Designing an antibody against SdhE

The target is the FAD assembly factor SdhE from Gammaproteobacteria: MREMREMREQREDDRQYDRVLWRSRRGMLELDLVLVDFARARYALLPCVEQAAYRGLLDQDDWTVWDWLQRRATPPAAYAAIVESIVAFVADGVHQRRE

The starting antibody Fv, with heavy and light chains each numbered sequentially: VH: EVQLQESGPSLVKPSQTLSLTCSVTGDRITGYTVSWIRKFPGNKLEYMGYIDYDGDTYYHPSLKSRISITRDTSKNQHYLQLSSVTTEDTATYYCANHKQFYWGEGTLVTVSA VL: DIVLTQSPATLSVTPGDSVSLSCRASQSVYDDLHWYQQKSHESPRLLIKYSSKLASGIPSRFSGSGSGTDFTLSINSVETEDFGMYFCQQDAYPQLTFGGGTKLEIK

Folding the sequences together gives this model.
Amino acid sequence: MREMREMREQREDDRQYDRVLWRSRRGMLELDLVLVDFARARYALLPCVEQAAYRGLLDQDDWTVWDWLQRRATPPAAYAAIVESIVAFVADGVHQRRE
Amino acid sequence: EVQLQESGPSLVKPSQTLSLTCSVTGDRITGYTVSWIRKFPGNKLEYMGYIDYDGDTYYHPSLKSRISITRDTSKNQHYLQLSSVTTEDTATYYCANHKQFYWGEGTLVTVSA
Amino acid sequence: DIVLTQSPATLSVTPGDSVSLSCRASQSVYDDLHWYQQKSHESPRLLIKYSSKLASGIPSRFSGSGSGTDFTLSINSVETEDFGMYFCQQDAYPQLTFGGGTKLEIK
Repeated sequence: MREMREMREQREDDRQYDRVLWRSRRGMLELDLVLVDFARARYALLPCVEQAAYRGLLDQDDWTVWDWLQRRATPPAAYAAIVESIVAFVADGVHQRRE
Repeated sequence: EVQLQESGPSLVKPSQTLSLTCSVTGDRITGYTVSWIRKFPGNKLEYMGYIDYDGDTYYHPSLKSRISITRDTSKNQHYLQLSSVTTEDTATYYCANHKQFYWGEGTLVTVSA
Repeated sequence: DIVLTQSPATLSVTPGDSVSLSCRASQSVYDDLHWYQQKSHESPRLLIKYSSKLASGIPSRFSGSGSGTDFTLSINSVETEDFGMYFCQQDAYPQLTFGGGTKLEIK
């Protein structure tokens, strides 16, 4: 009983993750370079509230998200933390590639 | 805002190659993926393929032997070539960015002897 | 290919009627199902993205619902400008597909 419930929860998480990866590729080069790598490396490690925030971010228009990531506009409070996490990931990824 | 506009000949003879150009304009035109879609008489839509911003292509398997999608990034232009056309290729052709929901105005191409 | 089957093929209504259009996918497309309107001689116009999200500038009489394989576009109180073709489209997979369309016409 417990093992079957855990397997069902794992399968639902895996489907959600696959969908997030798919939706992270927007067809806009600048955004895809950031979102696809972030989703692959960090999404599963985020707290549930930030996972929900990331999924909500994917419903936003691409230029809106890009302007938030580039500091050209302030994200709504609901997305402020996830936007900061993505920006930090990009900065960390640049250091990793140099080494 | 991004604008897409198709151009090319409106009449092509059977067995020839259909060639169309998509021009992308606007104040945020960089790194775009461009798709080609066509609407047949009878209002059926068919996704044909796309070229990514890095030059990689994906073609619908039913068209793979006849289709070529290319681009010139210096001109912000994307090109569709469909070889060995028949009258069944008569359609309105659109270029689009399907992920960002932008569509061109479309151009009717008639394949007729 | 993921087949999207739209029904009915034609729907004849009087302005003021409320209607629902169906789109069924041959396998799960999650929420990656979008609805377009296309009037004669125009490009497709996005109405609903991701099953239920109203696109910018679209009147609130349009709504969408569903997930997985069964999706519905609803128009509450059809107006004369709503007559035309309606298509569903999925992008859950690299092979994008469109439904066959529903023609909304005046009775």

All structures here are computed, so every effect on binding is a prediction rather than a measurement.

In the first step, heavy T30I, Y32W and Y50I make the binder less sticky in the model, and the starting design remains the reference. The original residues only graze the target: heavy Thr30 at Glu30 and Trp63, heavy Tyr32 at Gly27, and heavy Tyr50 at Arg25. The variant has no reliable pose, so the contacts cannot show which replacement hurts.

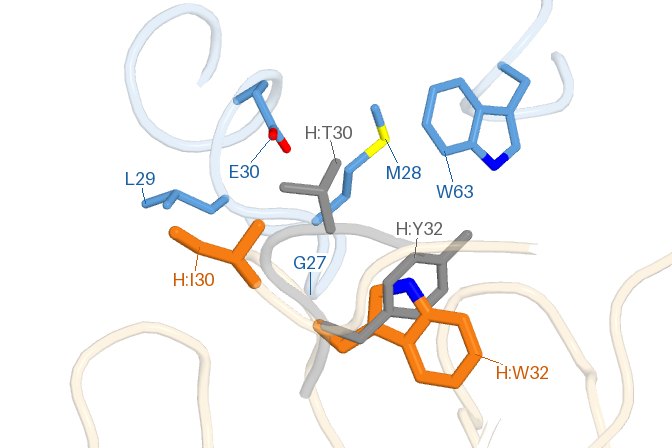
Heavy T30I and Y32W overlaid on the reference pose near target Gly27, Glu30 and Trp63, with old side chains gray, new ones orange and target residues blue. Here and below, any dashes link polar atoms that lie close in one sampled model; the description keeps to bonds found in a majority of the models.

With heavy D52L, the predicted interaction is essentially undisturbed, and the reference stays. Heavy Asp52 forms a salt bridge with target Arg25, whereas leucine packs against that arginine. Contacts elsewhere come and go, but nonpolar packing seems able to stand in for this charge pair.

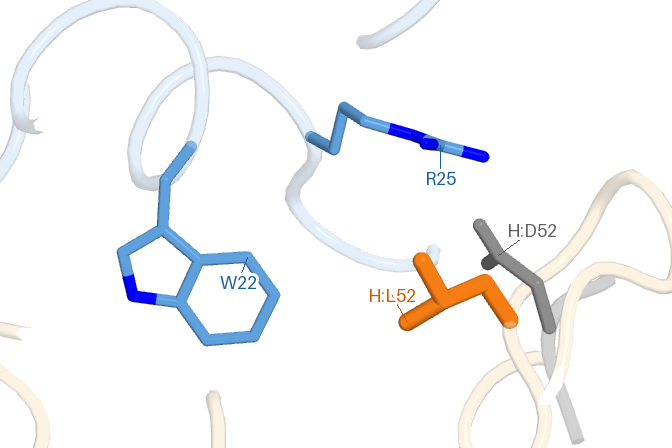
Heavy D52L near target Trp22 and Arg25, with the old binder overlaid on the new pose.

The next variant, heavy D52E with K99D, is predicted to be a weaker binder than the reference and is dropped. Heavy Asp52 pairs with target Arg25, and heavy Lys99 packs against target Arg26. An acid might seem a natural partner for Arg26, yet no dependable pose emerges, and either replacement could be responsible.

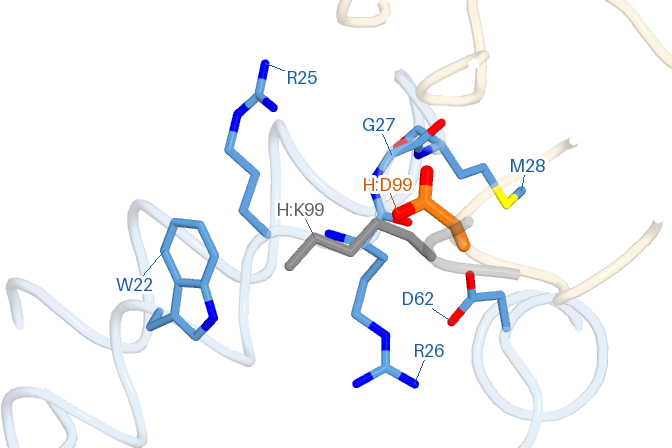
Heavy K99D overlaid on the reference pose near target Arg25, Arg26 and Gly27.

The binder with light D31Q, D91M and Y93V is expected to bind about as avidly as the reference, which stays. Light Gln31 gives up the aspartate's salt bridge to target Arg19, suggesting that it is dispensable. Light Met91 keeps the hydrogen bond to target Trp22, which comes from the binder's backbone and so can survive a new side chain. Light Val93, like the tyrosine, just brushes Trp22.

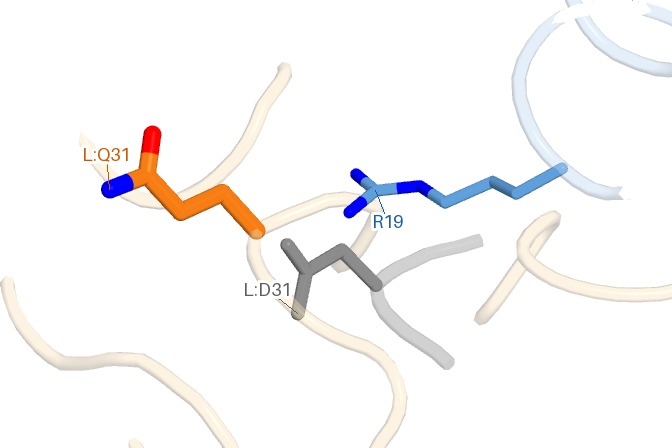
Light D31Q beside target Arg19.

For heavy Y102G with light Y50F, the computed verdict is inconsequential, and neither is kept. Heavy position 102 has no lasting target contact either way. Light Tyr50, in CDR-L2, skims target Arg23, Leu58 and Asp59, while phenylalanine, lacking the hydroxyl, settles against Asp59. Light Lys53 loses its salt bridge to that aspartate, perhaps offsetting the gain.

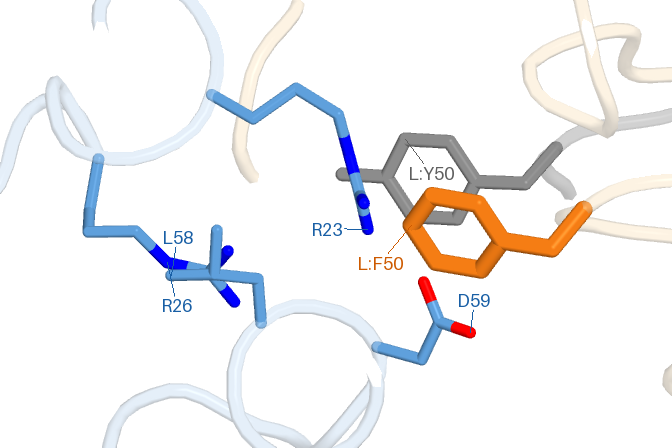
Light Y50F among target Arg23, Arg26, Leu58 and Asp59.

According to the model, heavy Y50P with K99Y probably leaves recognition intact, so the reference holds. The proline loses the tyrosine's faint touch on target Arg25. In CDR-H3, heavy Tyr99 packs against target Arg26 as lysine does and also reaches Gly27. A positive charge is apparently not essential here, at least in this combination.

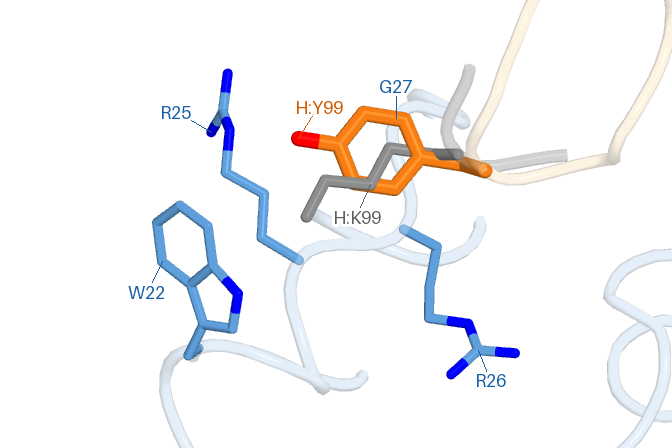
Heavy K99Y near target Trp22, Arg25, Arg26 and Gly27.

Heavy G31M and light Y93I leave the modelled binder about as sticky as before and are not carried forward. Heavy Met31 keeps glycine's backbone hydrogen bond with target Leu29 and adds packing against Leu29 and Glu30. Light Ile93 still only grazes target Trp22. Lost contacts may cancel the added ones, since heavy Arg28 leaves target Trp63 and light Lys53 loses its salt bridge.

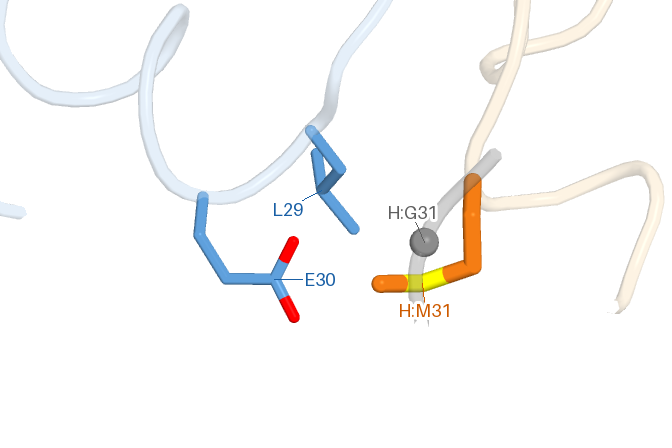
Heavy G31M beside target Leu29 and Glu30.

With heavy R28S, the predicted interaction is undermined, and the reference is retained. Heavy Arg28, in CDR-H1, lies against target Trp63 and forms a salt bridge with Asp67. Serine is short and uncharged, and the variant has no trustworthy pose. This lone replacement shows that the arginine matters in the model, probably through its reach, its charge or both.

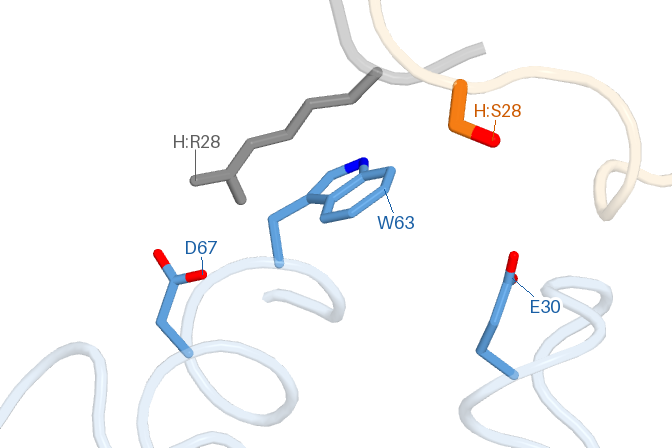
Heavy R28S overlaid on the reference pose near target Glu30, Trp63 and Asp67.

Built from the reference, the light Q95L variant is predicted to be the stronger binder and becomes the new reference. Neither glutamine nor leucine at this CDR-L3 position makes steady contact with the target. However, light Tyr93 now packs against target Asp18 and Arg19, and heavy Tyr53 against target Leu33. The effect is presumably indirect, perhaps through how the loop sits.

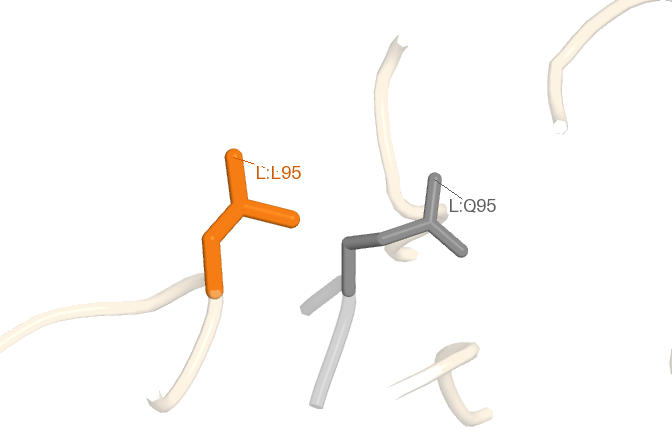
Light Q95L, with no target residue close enough to draw.

With light Y30F, Y93E and P94Y, the model expects binding about as avid as that of the reference, which stays. Light Phe30 keeps the tyrosine's packing on target Arg19 while trading Gln16 for Arg15. Light Tyr94 rests on target Trp22 as proline does. Light Glu93 gives up the tyrosine's hold on target Arg15, Asp18 and Arg19 and only brushes Trp22, though new CDR-H1 contacts may compensate.

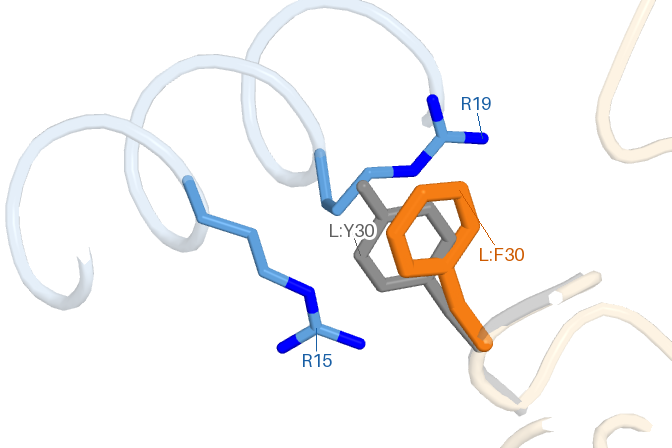
Light Y30F near target Arg15 and Arg19, with the old binder overlaid on the new pose.

Heavy R28F and Y50K with light D31N are computed to be detrimental and are set aside. Heavy Phe28 still packs on target Trp63 but cannot pair with Asp67. Heavy Lys50 loses the packing that the tyrosine now makes on target Trp22. Light Asn31 swaps a salt bridge for hydrogen bonds to target Arg19 and Asp59. The serine result makes heavy Arg28 a plausible source of the loss, but this step does not isolate it.

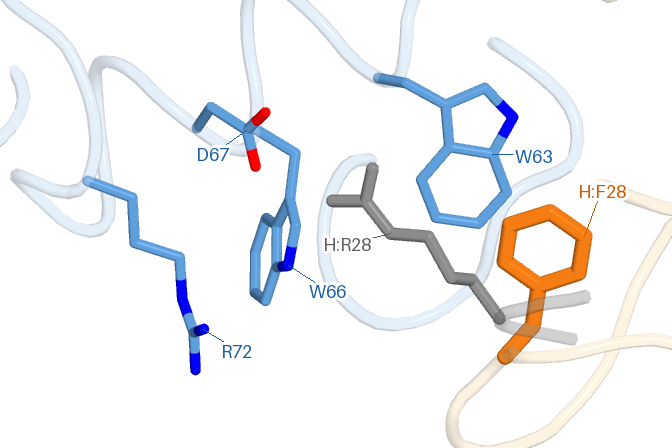
Heavy R28F near target Trp63, Trp66, Asp67 and Arg72.

In the model, heavy Q100S with light Y30I probably impairs recognition, leaving the reference in place. Heavy Gln100 packs against target Asp62 and hydrogen bonds to its side chain and backbone, while the shorter serine hardly reaches it. Light Ile30 loses the ring's packing on target Gln16 and Arg19. The pose shifts, and either loss could contribute.

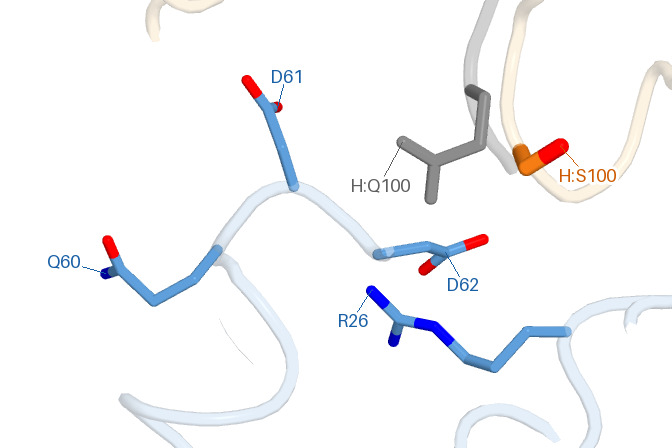
Heavy Q100S near target Arg26, Asp61 and Asp62.

Heavy T33I with light A92L and Y93S makes the modelled binder stickier, and this variant becomes the reference. Heavy Ile33 keeps threonine's packing and backbone hydrogen bond with target Gly27 and adds packing on Arg25. Light Leu92 packs against target Arg19, which alanine scarcely reaches, while light Ser93 surrenders the tyrosine's contacts there. Heavy Tyr53 gains hydrogen bonds to the target backbone from Gly27 to Leu29. Larger nonpolar side chains may suit the arginines' hydrocarbon stems, though the credit belongs to the set.

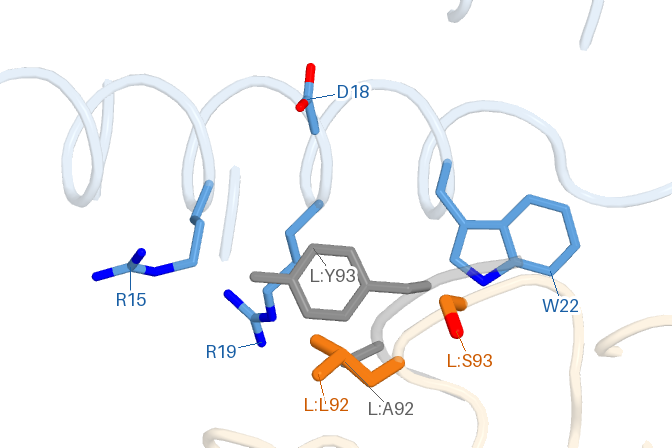
Light Y93S and A92L near target Arg15, Asp18, Arg19 and Trp22.

With heavy R28V and K99E plus light K53Y, the predicted interaction is severely undermined, and the reference stands. The original residues pack against the target: heavy Arg28 on Trp63, heavy Lys99 on Arg26, and light Lys53 on Asp59. No credible pose remains to explain the loss, although it echoes the earlier steps that remove heavy Arg28 or put an acid at heavy 99.

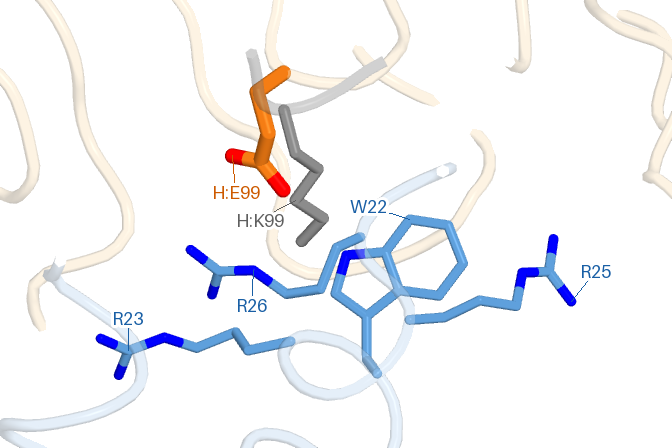
Heavy K99E near target Trp22, Arg23, Arg25 and Arg26.

The variant with heavy Y50K and K99F and light Y30E is predicted to be a far weaker binder and is discarded. In the reference, heavy Tyr50 packs on target Trp22 and heavy Lys99 on Arg26, while light Tyr30 packs on target Arg19 and hydrogen bonds to Glu12. The variant's pose is unresolved. Since tyrosine is tolerated at heavy 99 earlier, losing the two other rings may matter more than gaining this one.

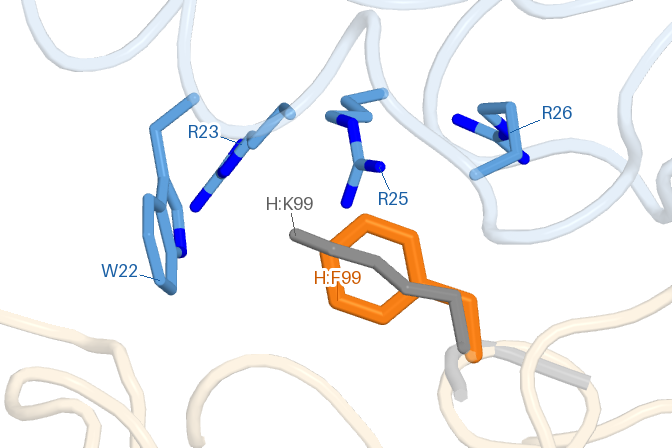
Heavy K99F near target Trp22, Arg23, Arg25 and Arg26.

The binder with heavy H98L and light D31S is expected to bind far more avidly than the reference and takes its place. Heavy His98 packs against target Trp22, Arg26 and Gly27, and light Asp31 by now only grazes Arg19. Neither new residue holds a steady contact. Instead the pose shifts: heavy Arg28 gains a salt bridge to target Glu30, heavy Thr30 packs on target Leu29, and heavy Tyr53 loses its hydrogen bonds to the target backbone. The pair may allow better seating, but the contacts do not fully explain so large a gain.

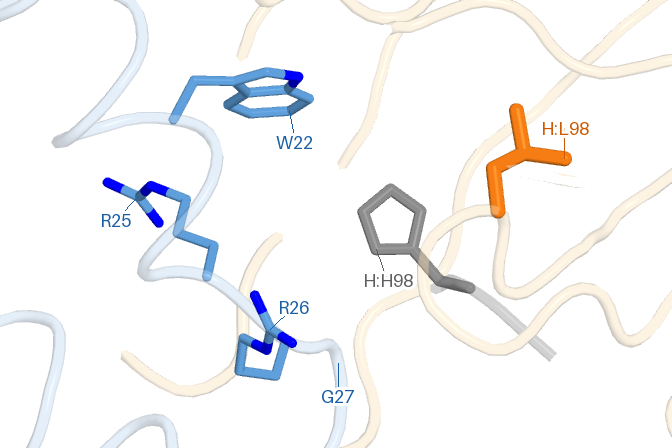
Heavy H98L near target Trp22, Arg25, Arg26 and Gly27.

This design is the best overall, with a confidently modelled interface and far stronger predicted binding than the start. It carries heavy T33I and H98L, and light D31S, A92L, Y93S and Q95L.

Its sequence is: VH: EVQLQESGPSLVKPSQTLSLTCSVTGDRITGYIVSWIRKFPGNKLEYMGYIDYDGDTYYHPSLKSRISITRDTSKNQHYLQLSSVTTEDTATYYCANLKQFYWGEGTLVTVSA VL: DIVLTQSPATLSVTPGDSVSLSCRASQSVYSDLHWYQQKSHESPRLLIKYSSKLASGIPSRFSGSGSGTDFTLSINSVETEDFGMYFCQQDLSPLLTFGGGTKLEIK

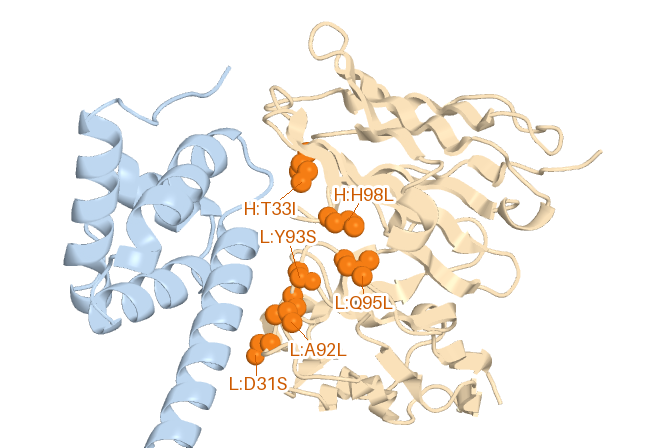
The final complex, with the target pale blue, the binder pale orange and the changed side chains as orange spheres.

The predictions favor a binder that covers target Trp22 and the loop from Arg25 to Met28. Heavy Tyr50, light Pro94 and the long side chain of heavy Lys99 pack on the tryptophan, and light Asp91 hydrogen bonds to it. Heavy Ile33 lies against target Gly27, while heavy Asn97, Lys99 and Gln100 hydrogen bond to the loop's backbone, with the glutamine also reaching target Asp62.

On one flank, the predictions favor arginine at heavy 28, beside target Trp63 and an acidic partner, with heavy Tyr53 covering target Leu29 and Leu33. On the other, they favor an aromatic ring at light 30 and leucine at light 92 against target Arg19, which also pairs with light Asp32. Leucines at light 95 and heavy 98 and serines at light 31 and 93 are worth keeping, though only light Leu95 is tested alone.

The predictions argue against replacing heavy Arg28. Less certainly, because these changes come in groups, they disfavor an acid at heavy 99, lysine at heavy 50, shortening heavy Gln100 and losing the ring at light 30. Although this surface is rich in arginine, the modelled gains come without adding a single acid to the binder.